Target, a bacterial DUF1036 domain-containing protein: MQLHFRNSYGPRIWVAIMYYDTGCNSYGSPWATRGWWAIDYGTSAYVLNTNNRYAYFYAEAADGAVWAGPYGPIYVPQSAFSLCENIGQTGARIVGLREVYIPSDSHTVNLVP

Starting nanobody, numbered sequentially along the chain: EVQLVESGGGTVQPGGSLRLSCEVSGTGFTLNMLGWDRQAPGKQRELVATINVRGNTLYADSVKGRFAISRDKDKNTVYLEMNNLKPEDTAVYYCDVLYEPYGSAISEKSWGQGTQVTVSS

A model of the two together, with the target as the first chain:
């Protein structure tokens, strides 16, 4: 199943995800984290191919708008990253995640106001 | 409107303990995350600890093993138990909440007025 994000908001948006990855089991959780995808207005990014119908995201726009939720929390470094859940880095922020259900072979999350 | 009231700050000696409390009230939103930030003189505000409404927690590296965040299941109250306090923990501590106003896809964050914590010998 493929997951995409579309910027239907305006200013550039950066997206980070948490997704199912059993490779992270050696760190105590089957969840991986990855960022960042930069998505300009009216465009989409393909971010994930997964067998799990649930994934999680955090997004922030250049104007300060945030799409977050009650899941996680996770560490998000300033620079591009690929980590496991609960792995911290110096200077990383802690953010809440929004749940995504992936109902079909390809799904797009529209980031809107 | 969301409203935040912090309490529990004060002055303690190094190695001492304090418990901060924050009561969250208001209507027209769904709470997602509760937490504590701090700001020391001349420094940027930093996140100290956060807890989601499901009970999951994360801590800044500088406080892991010394601070514990918790919430009251029956109230919108969040706590920060601070143990083995050090002079570098001296800061104004702010309660924060992440919430979603009804009718918005965009998240909002609010902070309280802050409570002073001073660690000095």
């Amino acid at each position: 199943m493929q997951l995409h994000f579309r910027n239907s908001y305006g200013p550039r948006i950066w997206v980070a995800i948490m997704y199912y990855d059993t490779g992270c089991n050696s760190y105590g959780s089957p969840w991986a984290t990855r960022g960042w995808w930069a998505i300009d207005y009216g465009t989409s990014a393909y971010v994930l191919n997964t067998n799990n119908r649930y994934a999680y995201f955090y997004a922030e726009a250049a104007d300060g708008a945030v799409w977050a939720g009650p899941y996680g929390p996770i560490y998000v470094p300033q620079s591009a990253f690929s980590l496991c859940e609960n792995i911290g880095q110096t200077g990383a922020r802690i953010v809440g995640l929004r749940e995504v259900y992936i109902p079909s072979d390809s799904h797009t999350v529209n980031l809107v106001p | 409107e969301v409203q935040l009231v912090e309490s529990g700050g004060g002055t303690v000696q190094p190695g001492g303990s304090l418990r901060l409390s924050c009561e969250v009230s208001g209507t027209g939103f769904t709470l997602n995350m509760l937490g504590w930030d701090r700001q020391a003189p001349g420094k940027q505000r930093e996140l100290v600890a956060t807890i989601n409404v499901r009970g999951n927690t994360l801590y800044a590296d500088s406080v892991k093993g010394r601070f514990a965040i918790s919430r009251d299941k029956d109230k919108n109250t969040v706590y920060l138990e601070m143990n083995n306090l050090k002079p570098e923990d001296t800061a104004v501590y702010y309660c924060d909440v992440l919430y979603e106003p009804y009718g918005s896809a965009i998240s909002e964050k609010s902070w309280g007025q802050g409570t002073q914590v001073t660690v000095s010998s």

All structures and binding outcomes here come from computation, not experiment.

What happens when the nanobody receives N52I and E108H? Asn52, in CDR2, rests against target Pro70 and hydrogen-bonds to the target backbone at Pro70 and Gly72. Glu108, in CDR3, has no lasting contact.

Result: Computed binding goes up, and this candidate becomes the template for further substitutions. Ile52 trades the hydrogen bonds for packing against target Pro70, Tyr71 and Pro73. Binder Arg54 and Asn56 gain backbone hydrogen bonds to that loop, while binder Met33 and Leu47 lose packing. A branched side chain may suit this proline-rich surface, though E108H could also contribute.

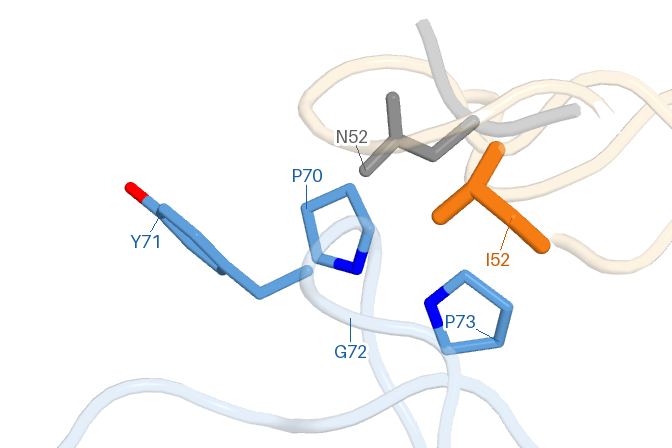
N52I beside target Pro70, Tyr71, Gly72 and Pro73, with the old side chain gray, the new one orange and target residues blue. Dashes in these pictures mark polar contacts in a single prediction; some don't hold up in repeat predictions, and the text doesn't count them.

What does N32D do on its own? Asn32, in the binder's CDR1, lies against target Gly69 and Pro70.

Result: The substitution is computed to be favorable and joins the template. Asp32 touches the same residues, so contacts do not explain the gain. Since aspartate is nearly the same shape as asparagine, its negative charge is a plausible cause.

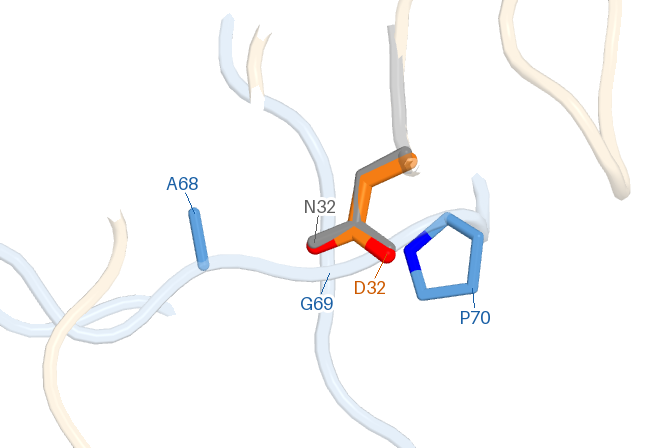
N32D next to target Ala68, Gly69 and Pro70.

How does the template respond to D32Y with S104Y? Binder Asp32 sits on target Gly69 and Pro70, and Ser104 in CDR3 only grazes target Pro113.

Result: Computed binding goes down sharply, and neither substitution is kept. Tyr32 additionally reaches target Ala68, while Tyr104 still only brushes Pro113. Binder Ala105 gains a backbone hydrogen bond to target Pro113, and binder Asn56 loses its bond to Gly72. Losing the small, charged aspartate may outweigh the added contact, but either tyrosine could be responsible.

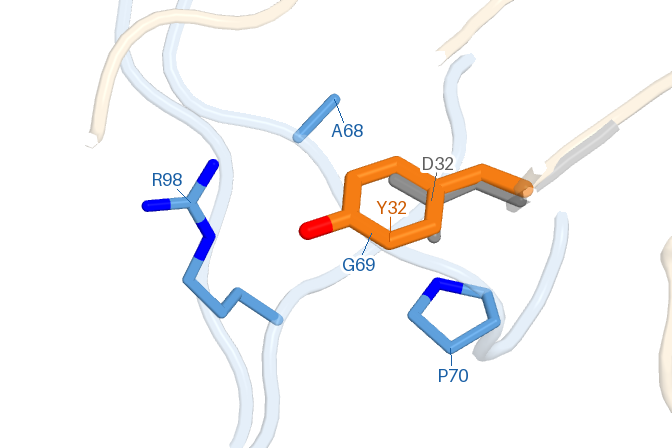
D32Y with target Ala68, Gly69, Pro70 and Arg98.

What if D32W is paired with S107F? Binder Asp32 contacts target Gly69 and Pro70. Ser107, in CDR3, pairs backbone to backbone with target Val66 and also hydrogen-bonds to target Arg98 and the backbone of Ala68.

Result: This pair is computed to be strongly unfavorable, so the template stands. The candidate cannot be placed reliably on the target, leaving its contacts unknown. Phenylalanine lacks serine's hydroxyl, and either large ring might crowd the interface.

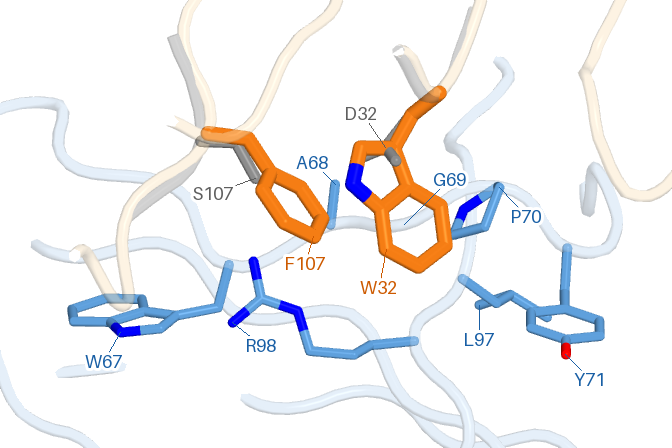
S107F and D32W laid onto the template's pose, near target Trp67, Ala68, Gly69, Pro70 and Arg98.

How do D32P and V53L fare together? Binder Asp32 meets target Gly69 and Pro70, while Val53 in CDR2 makes only glancing contact with that proline.

Result: Computed binding goes far down, and both are discarded. No dependable bound arrangement emerges. Proline removes the charge and restricts the backbone, which could distort CDR1, although the larger Leu53 cannot be ruled out.

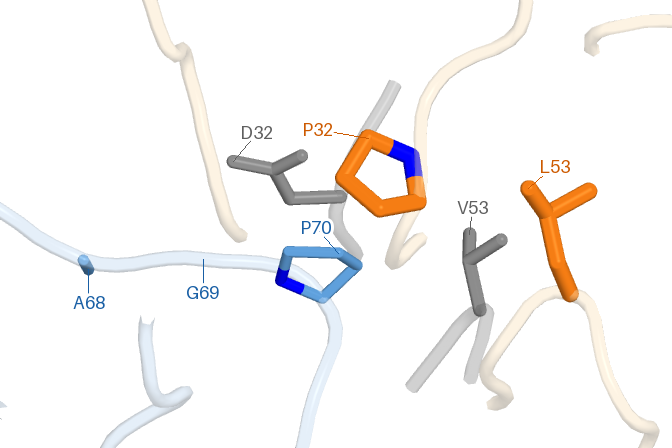
D32P and V53L overlaid on the template's pose, with target Ala68, Gly69 and Pro70.

What comes of combining D32H and L98F? Binder Asp32 leans on target Gly69 and Pro70, and binder Leu98, in CDR3, just reaches target Ala68.

Result: The combination is computed to be unfavorable and is set aside. His32 retains the aspartate's contacts, and binder Phe98 settles against target Val66 and Ala68, but binder Ser107 loses a hydrogen bond to the Val66 backbone. The extra packing may not repay the loss of that bond or of the negative charge.

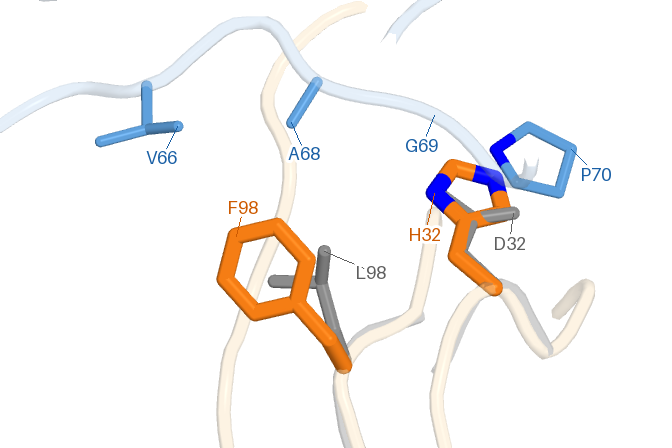
D32H and L98F alongside target Val66, Ala68, Gly69 and Pro70.

What is the effect of M33Y plus S107I? Met33, in CDR1, lightly touches target Gly96. Binder Ser107 hydrogen-bonds to target Val66, Ala68 and Arg98.

Result: Computed binding goes down steeply, leaving the template as it is. The modelled complex is too uncertain to show contacts. Both candidates that put a larger, nonpolar residue at 107 end this way, suggesting a need for something small and polar, though each carries a second substitution.

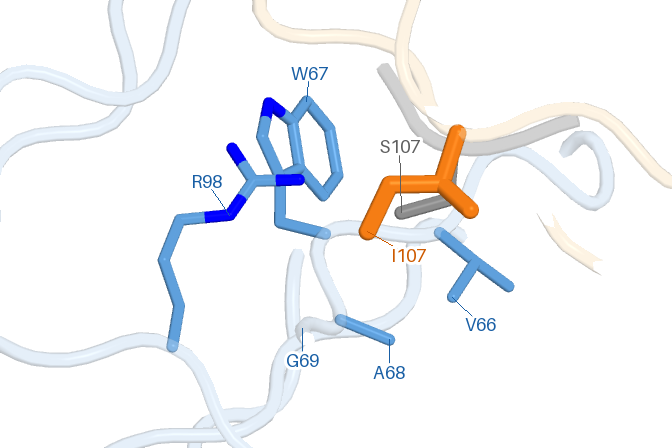
S107I superimposed on the template's pose, among target Val66, Trp67, Ala68 and Arg98.

Where do D32L and A105S lead? Binder Asp32 adjoins target Gly69 and Pro70. Ala105, in CDR3, touches target Val112 and hydrogen-bonds through its backbone to target Arg98.

Result: The candidate is computed to be very unfavorable and is dropped. Leu32 keeps the same neighbors, and Ser105 adds hydrogen bonds to target Trp67 and the backbone of Val112 and Pro113. Binder Leu47 and Leu58 gain packing, but CDR2 loses its backbone pairing with target Pro70 and Gly72. New hydrogen bonds must repay the cost of displacing water, and these may not also offset the loss of Asp32.

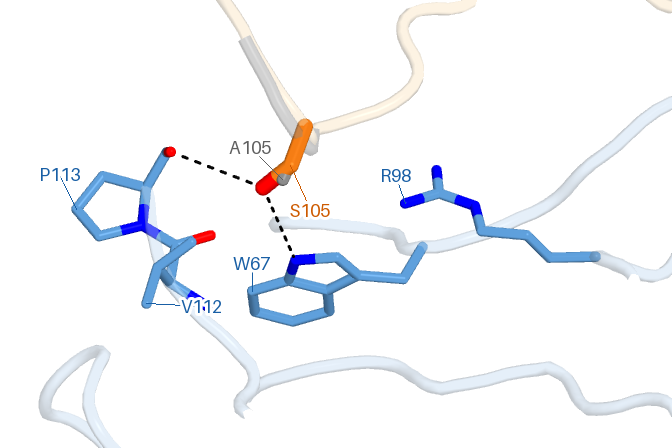
A105S with target Trp67, Arg98, Val112 and Pro113.

What about I52T and Y59I, both in CDR2? Ile52 lies along the target loop from Pro70 to Pro73, whereas Tyr59 has no persistent contact in this template.

Result: Computed binding goes up, and both substitutions enter the template. Thr52 stays against target Pro70 and hydrogen-bonds to its backbone. CDR2's backbone pairing gives way to a bond from the Asn56 side chain to target Gly72, while binder Leu47 and Leu58 pick up target Ile94 and Tyr75, respectively. Threonine may combine isoleucine's branched shape with asparagine's ability to hydrogen-bond, but its effect is not separated from that of Y59I.

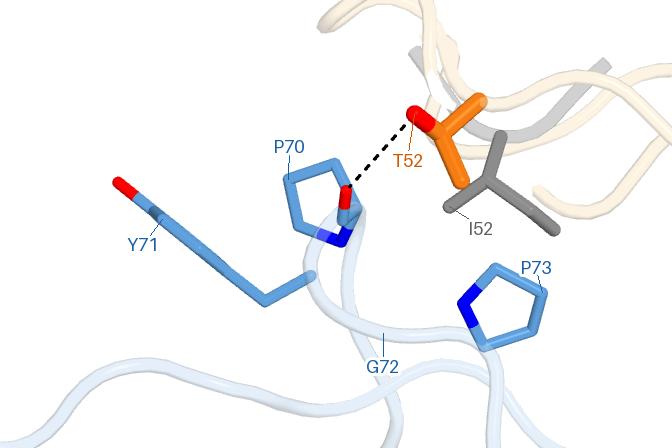
I52T beside target Pro70, Tyr71, Gly72 and Pro73.

How does this template take D32H with K109R? Binder Asp32 still rests on target Gly69 and Pro70, and Lys109 in CDR3 has no regular partner on the target.

Result: Computed binding goes down, so the pair is not adopted. His32 touches the same residues, and Arg109 gains no stable contact. The contacts offer no explanation, but a second decline with histidine points toward the missing aspartate.

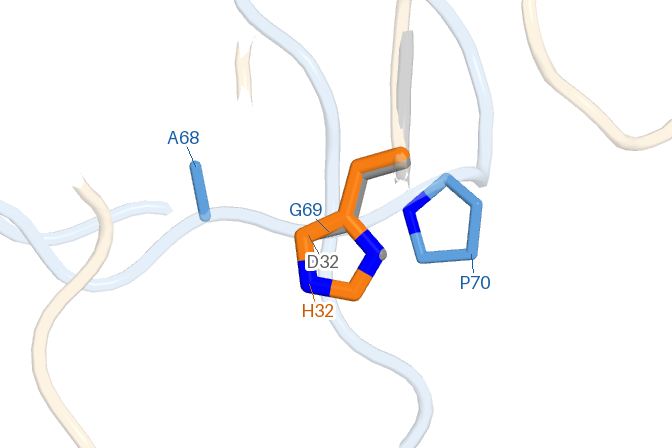
D32H near target Ala68, Gly69 and Pro70.

What does D32I alone change? It replaces the binder aspartate facing target Gly69 and Pro70 with a branched hydrocarbon side chain.

Result: Isoleucine is computed to be unfavorable here, and Asp32 stays. The contacts are unchanged, but this time the loss belongs to position 32 alone. With aspartate preferred over both asparagine and isoleucine, an electrostatic benefit seems likely, even though no salt bridge appears.

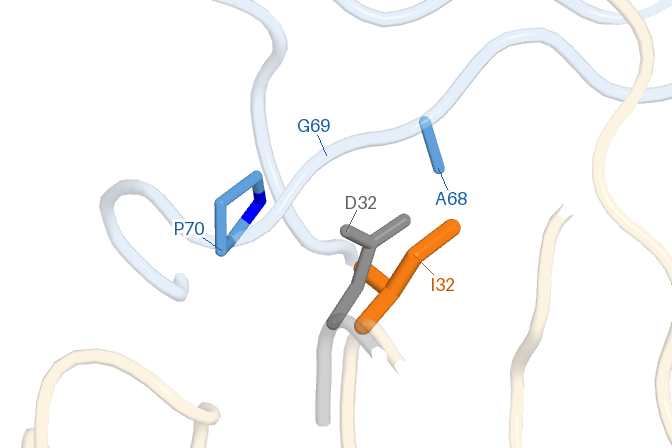
D32I facing target Ala68, Gly69 and Pro70.

What follows from D32Y together with L98R? Binder Asp32 contacts target Gly69 and Pro70, and binder Leu98 now sits against target Ala68.

Result: Computed binding goes down by a wide margin, and the template is retained. Tyr32 extends to target Ala68, while the binder's new Arg98 leaves that residue and only skims target Ile94. Binder Ala105 also loses target Val112. Lost packing could be to blame, as could a more positive binder facing the target's own Arg98.

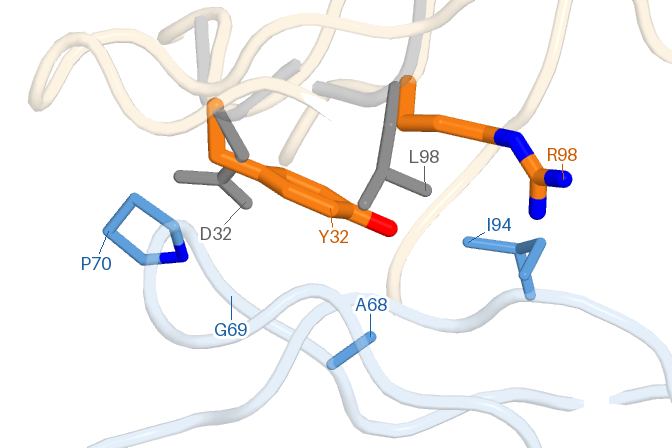
D32Y and L98R with target Ala68, Gly69, Pro70 and Ile94.

How does a candidate with D32T and S104N compare? Binder Asp32 lies on target Gly69 and Pro70, and binder Ser104 is in faint contact with target Pro113.

Result: It is computed to be highly unfavorable and goes no further. Thr32 preserves the packing, and Asn104 holds no stable contact. Such small changes do not account for the size of the drop. Polarity without charge may be insufficient at 32, or Asn104 may disturb CDR3.

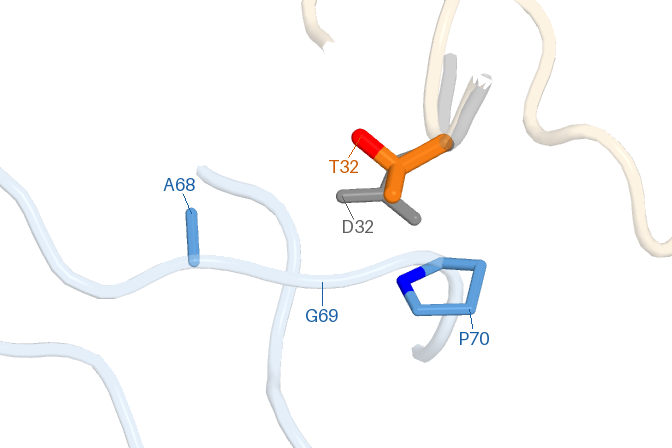
D32T next to target Ala68, Gly69 and Pro70.

What do E100W and I106V do in CDR3? Glu100 forms a salt bridge with target Arg98, and Ile106 nestles among target Tyr9, Ala65, Trp67 and Pro113.

Result: Computed binding goes down greatly, and neither is carried forward. Trp100 lies against target Arg98 without the salt bridge, and the shorter Val106 no longer reaches target Tyr9. An underfilled hydrophobic pocket, tryptophan's bulk or the lost charge pair could each play a part.

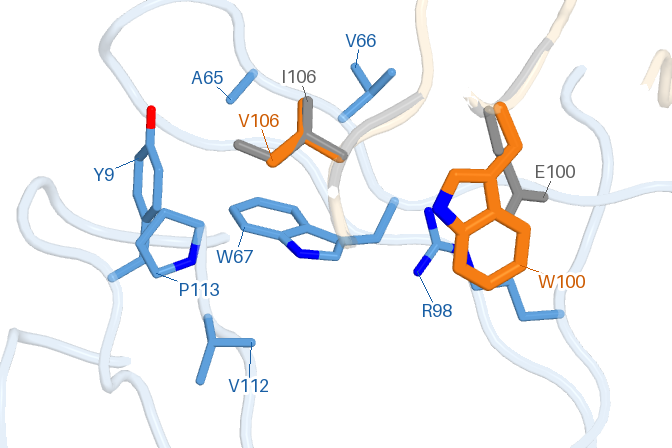
I106V and E100W among target Tyr9, Ala65, Trp67, Arg98 and Pro113.

What happens with E100T by itself? Binder Glu100 is the salt-bridge partner of target Arg98.

Result: Computed binding is essentially unchanged, and the template keeps Glu100. Thr100 only brushes target Ala68 and Arg98. The salt bridge thus seems to add little, perhaps because water competes for both charges. By inference, the previous candidate suffers more from tryptophan's bulk or from shortening Ile106.

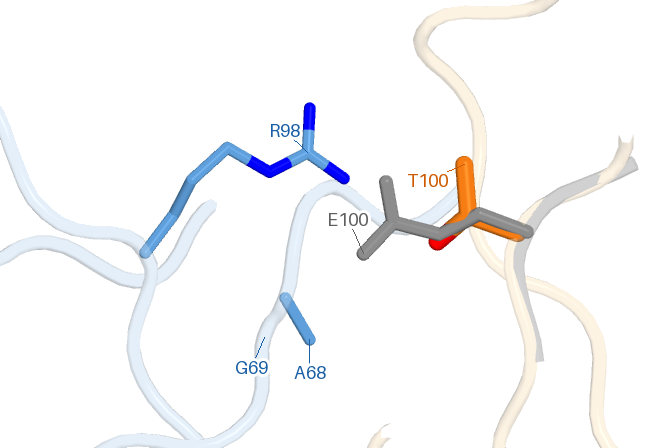
E100T near target Ala68, Gly69 and Arg98.

How do T52I and R54I play out in CDR2? Thr52 touches target Pro70 and hydrogen-bonds to its backbone. Arg54 lies across target Pro70 and Tyr71 and hydrogen-bonds to the tyrosine.

Result: Together they are computed to be unfavorable and are left out. Both isoleucines press against the target loop and CDR2 regains backbone pairing, but the side-chain hydrogen bonds from binder positions 52, 54 and 56 disappear. Binder Leu47 and Leu58 also lose target Ile94 and Tyr75, respectively. This largely reverses the shift seen with I52T and fits a preference for threonine, although R54I may share the cost.

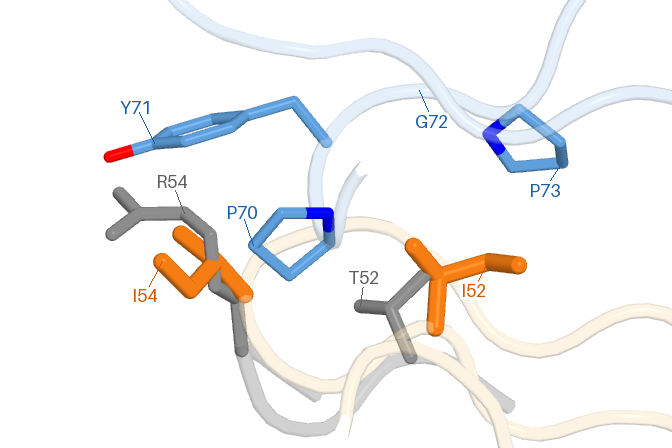
T52I and R54I along target Pro70, Tyr71, Gly72 and Pro73.

What is the effect of N56S? Asn56, in CDR2, hydrogen-bonds to the backbone of target Gly72.

Result: The substitution is computed to be roughly neutral, and Asn56 remains. The shorter Ser56 loses the bond and only just meets target Gly72 and Pro73, which suggests that this bond contributes little.

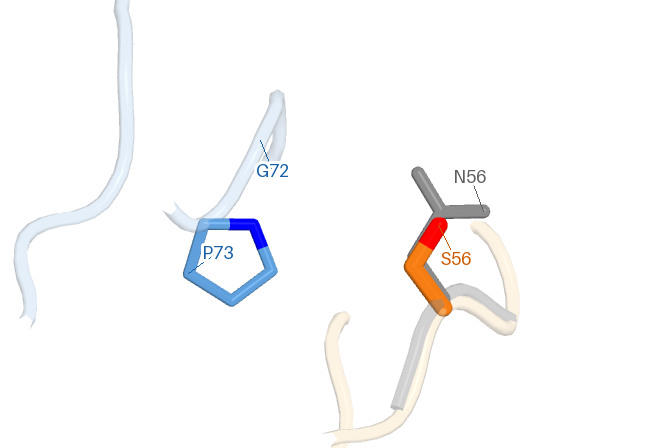
N56S beside target Gly72 and Pro73.

Which design comes out best overall? It is the template carrying N32D, N52T, Y59I and E108H relative to the starting nanobody. Its computed binding is far better than at the start, and its interface is predicted with confidence.

Final sequence: EVQLVESGGGTVQPGGSLRLSCEVSGTGFTLDMLGWDRQAPGKQRELVATITVRGNTLIADSVKGRFAISRDKDKNTVYLEMNNLKPEDTAVYYCDVLYEPYGSAISHKSWGQGTQVTVSS

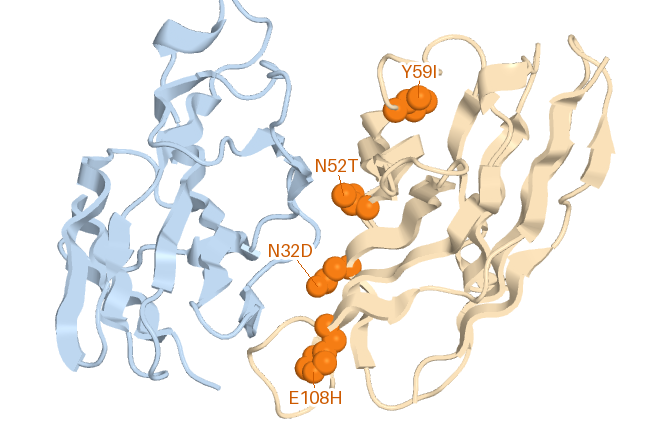
The whole final complex, with the target pale blue, the binder pale orange and the side chains that differ from the start as orange spheres.

What does this target want from a binder? The predictions most clearly favor aspartate at binder position 32, against target Gly69 and Pro70. It improves on asparagine, and every candidate that replaces it lowers computed binding, though only D32I does so in isolation. Along the target loop from Pro70 to Pro73, they lean toward a small, branched hydrogen-bond donor, Thr52, with Arg54 beside it. The binder's nonpolar Leu47 and Leu58 together cover target Pro73, Tyr75 and Ile94.

In CDR3, paired substitutions suggest keeping nonpolar Leu98 against target Ala68, small Ala105 against target Val112, Ile106 in the target pocket lined by Tyr9 and Trp67, and small, polar Ser107 bonded to target Val66, Ala68 and Arg98. Binder positions 100 and 56 tolerate threonine and serine, respectively, while Ile59 and His108 make no stable contact and their own value is unknown. The predictions argue against removing the charge at 32, shortening 106, or putting bulk at 107 or a positive charge at binder 98. They also show that extra contacts alone need not raise computed binding.